# A nanobody against a DUF2750 domain-containing protein

The target was a DUF2750 domain-containing protein from Gammaproteobacteria.

Target sequence: MTRRYLILAEAKSALSRNKEIEIFLGGFQVGSKNAIRWASFSASNQEVVGNVWEALDEGSEDYLDIYSFSPVSGEWDEPVKSVCASSLEQVLEELRVSNSRIVNSGIVQDEYASYLSSNT

Starting nanobody, numbered sequentially along the chain: DVQLVESGGGLVQPGGSLRLSCAASGFTVSSRPTSWFRQAPGKEREFIGAIRGDYGKTRYADSEKGRFTISRDNSKNTLYLQMNSLRPEDTAVYYCAAARFHHRLVRSDAAYWGQGTLVTVSS

All structures and binding effects described here were computed, not measured.

## CDR2 and CDR3 around target S68, W53 and E20

The first design carried K57N in CDR2, where the lysine had rested against target S68. It was a poorer predicted binder than the start. The variant could not be placed reliably on the target, so no contacts explained the result.

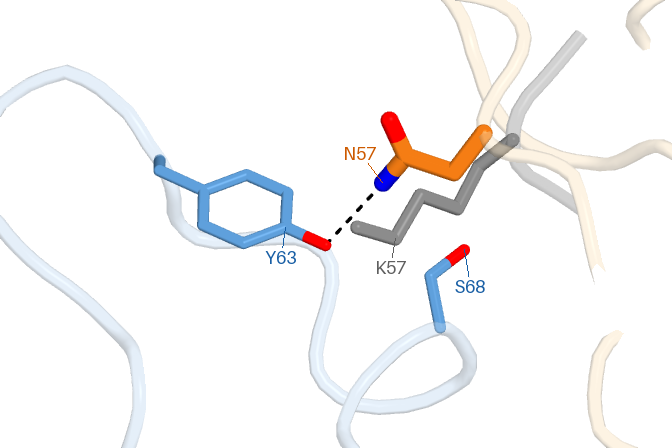
K57N beside target Y63 and S68, with the old side chain in gray, the new one in orange and target residues in blue. Here and below, any dashes link polar atoms that lie close in one sampled model; the text follows the consensus of the predictions, so the two can differ.

R104M changed a CDR3 arginine that lay against target W53 and W76 and hydrogen-bonded to the backbone of target F69. The modelled interface improved, making this the current lead. Methionine touched target D77 and bonded to it through its own backbone. Binder F101 gained contact with target K19, while binder H103 lost its hydrogen bond to target E20. An uncharged side chain may have suited the loop in this setting.

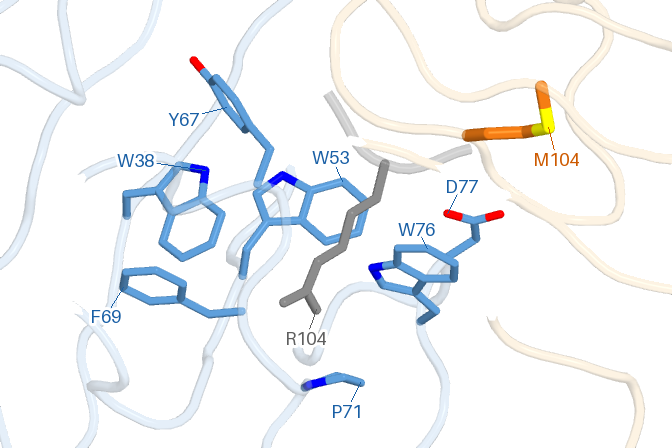
R104M among target W53, F69, W76 and D77.

L105R replaced the neighboring CDR3 leucine, which leaned on target W53. The design was a poorer predicted binder than the current lead. Arginine instead touched target P79 and hydrogen-bonded to target S82, apparently a poor exchange for nonpolar contact with a tryptophan ring.

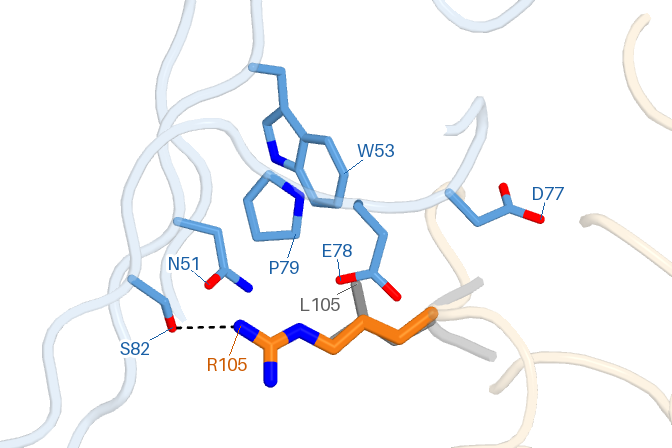
L105R with target W53, P79 and S82.

K57Y returned to the CDR2 lysine, which now both touched target S68 and hydrogen-bonded to its backbone. The modelled interface deteriorated. Tyrosine kept the contact without the bond, although binder H102 gained contact with target G106. Lysine's flexible reach and positive tip may have offered something neither tyrosine nor asparagine could.

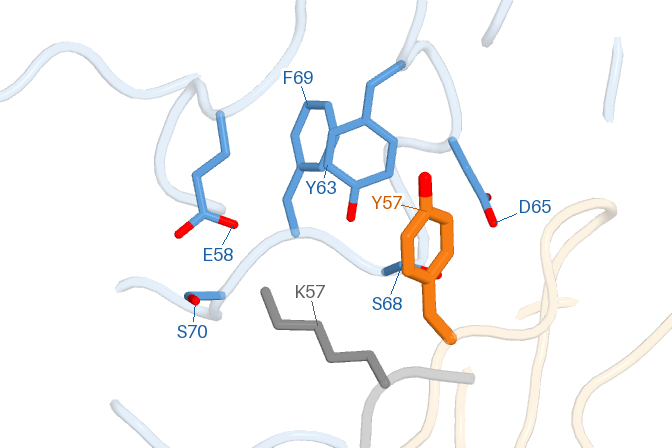
K57Y near target E58, S68 and S70.

In CDR3, F101R altered a phenylalanine lying against target K19 and E20. This was a much poorer predicted binder. No dependable placement emerged, so any cost of losing the ring or putting positive charge near target K19 remained conjecture.

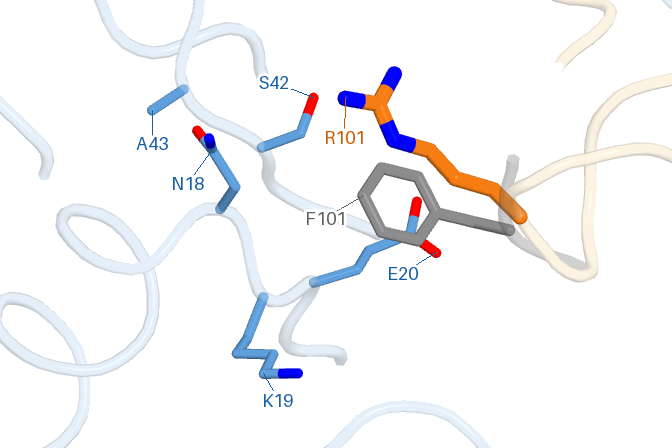
F101R beside target N18, K19, E20 and S42.

R52V replaced a CDR2 arginine that touched target Y67 and W76, bonded to the backbone of that tyrosine and formed a salt bridge with target D77. The result was a better predicted binder and became the current lead, retaining R104M. Valine kept both aromatic contacts. New hydrogen bonds linked the backbone of binder D54 to target D65, and binder Y55 to the backbone of target D62; binder H102 also reached target G106. The smaller residue perhaps let CDR2 settle more favorably.

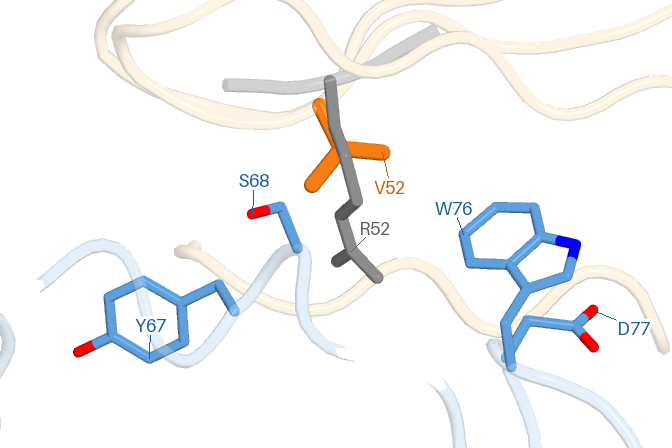
R52V with target Y67, S68, W76 and D77.

## CDR3 at target W38, W53 and Y67

H103I changed a histidine that hydrogen-bonded to target W38 and sat against target W53 and Y67. The modelled interface deteriorated relative to the current lead. Of those partners, isoleucine retained only W53, suggesting that a purely nonpolar side chain could not stand in for the polar ring.

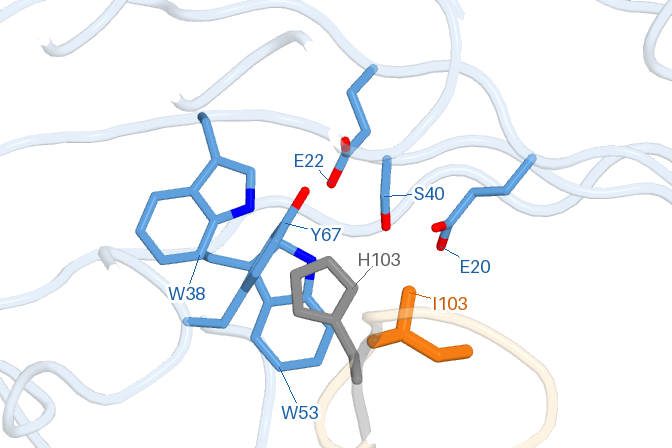
H103I among target W38, W53 and Y67.

L105Y put tyrosine in place of the leucine, which by then touched target W53 and P79. The design was a far poorer predicted binder. Tyrosine only grazed target W76 and D77. Binder M104 gained contact with target Y67, but hydrogen bonds from binder R100 to the target A43 backbone and from binder H102 to target S105 disappeared. Together with L105R, this suggested a preference for a compact, nonpolar side chain.

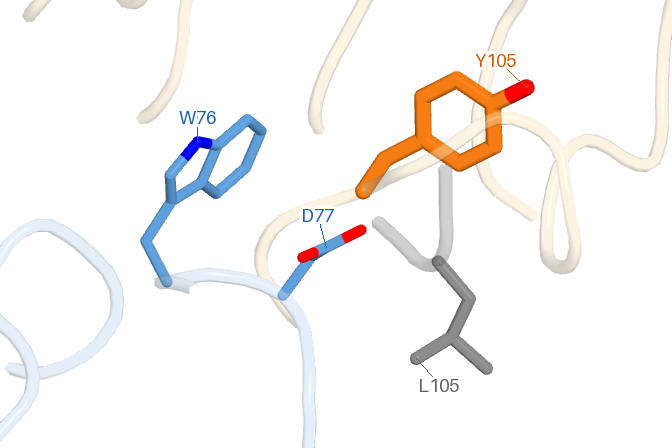
L105Y near target W76 and D77, with the old binder superimposed on the new pose.

H103Y placed a larger ring where histidine met target W38, W53 and Y67. The modelled interface deteriorated sharply. Tyrosine kept those partners, added contacts with target E20 and S40, and hydrogen-bonded to target E22. However, binder F101 lost target K19, and binder H102 lost target S105. The local contacts did not explain the outcome, though the extra bulk may have displaced neighboring residues.

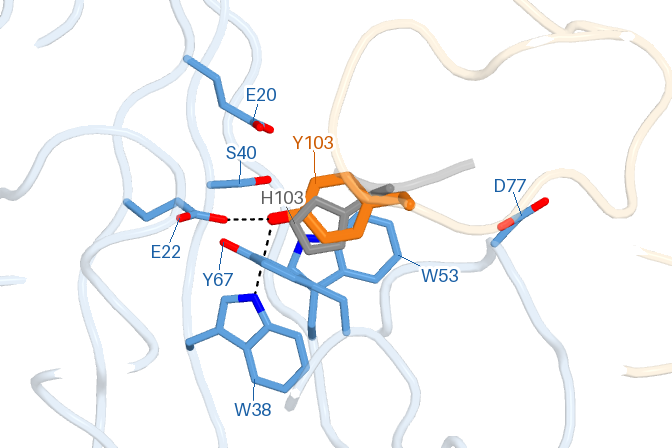
H103Y with target E20, E22, W38, S40, W53 and Y67.

## Backbone bonds and ring contacts in CDR2 and CDR3

R59S shortened a CDR2 arginine that hydrogen-bonded to the backbone of target S68 and F69 and lay against target W76. This gave a much poorer predicted binder, whose position on the target was uncertain. Serine was presumably too short to make the same bonds.

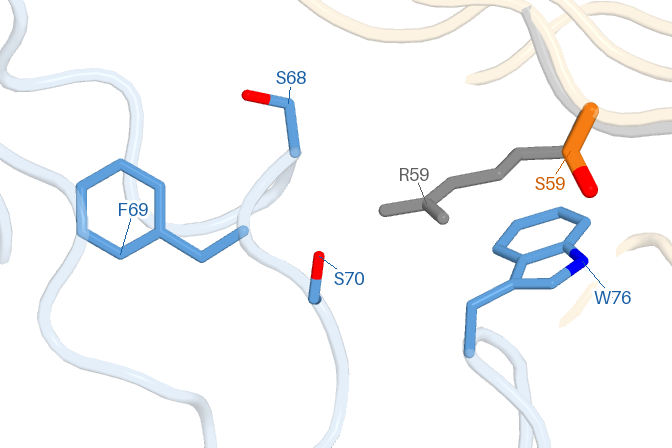
R59S beside target S68, F69, S70 and W76, with the variant overlaid on the earlier design's pose.

Y55D replaced the CDR2 tyrosine that rested on target Y63 and D65 and bonded to the backbone of target D62. The modelled interface deteriorated. Aspartate found no lasting partner, binder D54 lost its bond to target D65, and binder V52 lost target Y67, although binder K57 gained a salt bridge with target E58. A short, negative side chain probably suited this acidic loop badly.

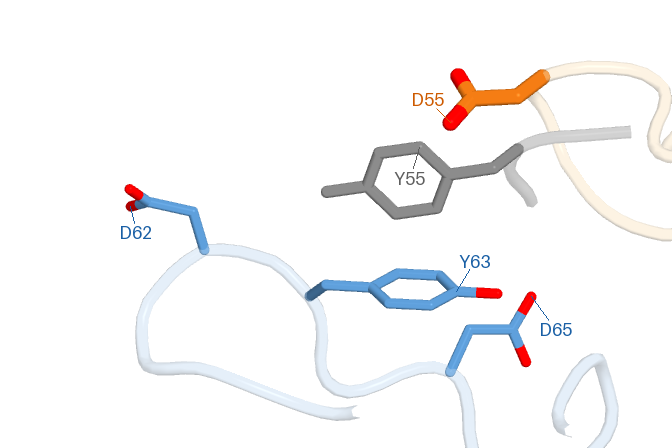
Y55D next to target D62, Y63 and D65.

F101H exchanged one ring for another in CDR3, where phenylalanine now touched target N18, K19, E20 and S42. The design was a poorer predicted binder. Of these, histidine kept only E20. Binder H103 and R107 gained polar contacts, but binder R100, H102 and V106 lost contacts. As with F101R, a nonpolar ring seemed preferable to a more polar replacement.

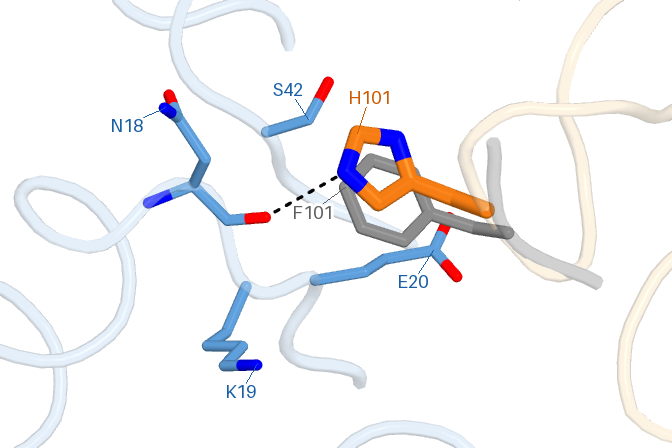
F101H with target N18, K19, E20 and S42.

## Around target D65, W76 and D77

A110I enlarged a CDR3 alanine that had no consistent contact with the target. The modelled interface improved, and the mutation joined R52V and R104M in the current lead. The binder shifted, with both isoleucine and binder F37 meeting target W76. Binder K57 and R59 formed salt bridges with target E58 and D77, respectively. These gains apparently outweighed the losses, which included binder V52 against target Y67 and binder R59 against target W76.

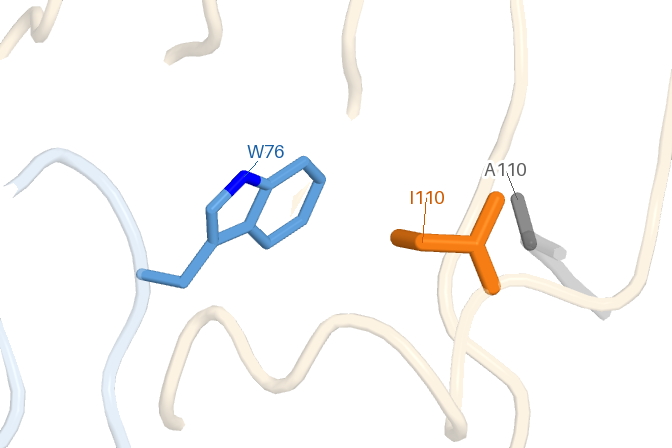
A110I beside target W76, with the old binder superimposed on the new pose.

G53R added a long side chain to a CDR2 glycine that only brushed target D65. It was a far poorer predicted binder and yielded no trustworthy placement. The loop may have needed glycine's small size or backbone flexibility.

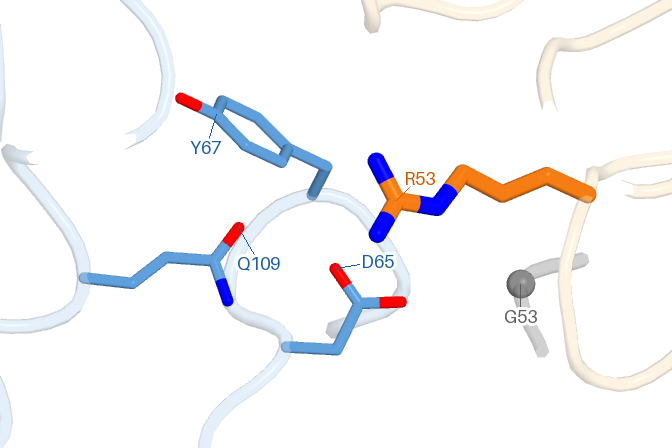
G53R near target D65, Y67 and Q109.

M104R restored the starting arginine where methionine now touched target W38, W53, Y67 and D77. This better predicted binder became the current lead. Arginine kept all those contacts, added a salt bridge with target D77 and hydrogen-bonded to the backbone of target E54, Y67 and F69. Binder F37 and V106 lost their contacts with target W76 and D77, respectively. Since the opposite mutation had helped earlier, the preference seemed to depend on context: with R52V and A110I present, arginine could perhaps satisfy its charged tip more fully.

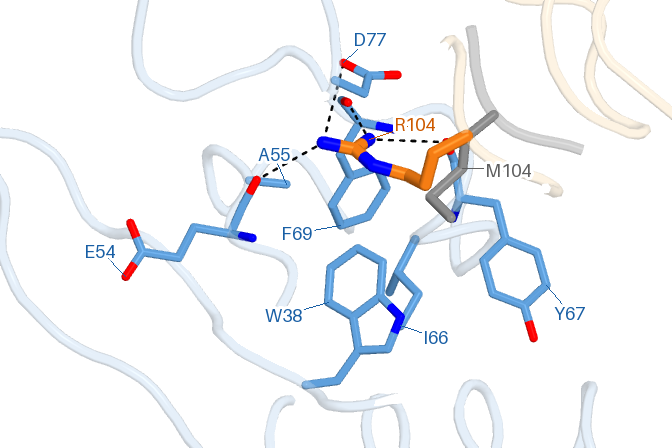
M104R among target W38, E54, Y67, F69 and D77.

R107E reversed the charge of a CDR3 arginine that lay against target W76 and bonded through its own backbone to target E78. The modelled interface deteriorated greatly. Glutamate made no persistent contact, and binder Y55 lost target D65. Repulsion from target E75, D77 and E78 was a plausible cause.

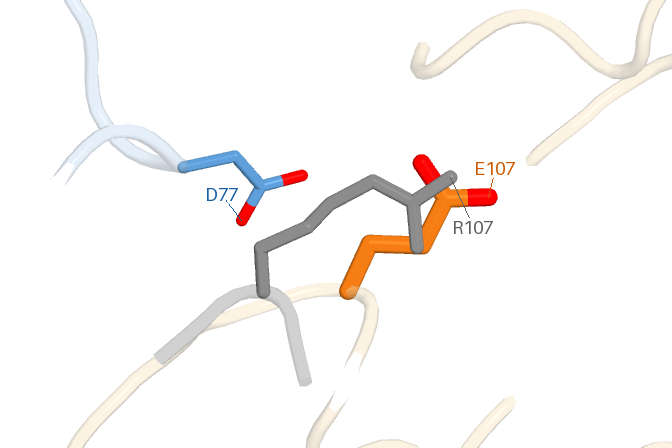
R107E near target D77, with the old binder overlaid on the new pose.

## The interface as a whole

The best design was the one produced by M104R. It differed from the start only by R52V/A110I and was a far better predicted binder, with a confidently modelled interface.

Final sequence: DVQLVESGGGLVQPGGSLRLSCAASGFTVSSRPTSWFRQAPGKEREFIGAIVGDYGKTRYADSEKGRFTISRDNSKNTLYLQMNSLRPEDTAVYYCAAARFHHRLVRSDIAYWGQGTLVTVSS

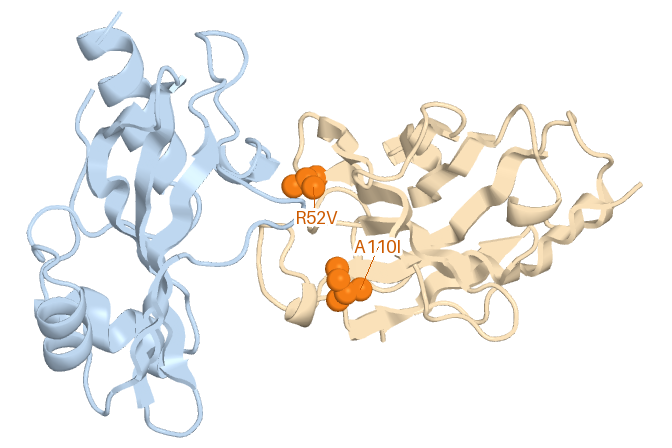
The final complex, with the target in pale blue, the binder in pale orange and the R52V/A110I side chains as orange spheres.

The predictions favored a binder that covered the target's aromatic W38, W53, Y67 and W76 while offering positive charge to its acidic loops. In CDR2, that meant a small nonpolar V52, glycine at 53, an aromatic Y55 able to hydrogen-bond, and long, basic K57 and R59 reaching target E58 and D77.

In CDR3, they favored a modest polar ring at H103, aliphatic L105 and I110, and a basic R107. Phenylalanine was preferred at 101, although it was not among the final contacts. R104 combined aromatic contacts, backbone bonds and a salt bridge, but outranked methionine only in the later setting.

The predictions disfavored acidic residues at binder positions 55 and 107, arginine at 53, polar replacements at 101, isoleucine at 103, extra bulk at 103 or 105, and removal of the basic side chains at 57 and 59.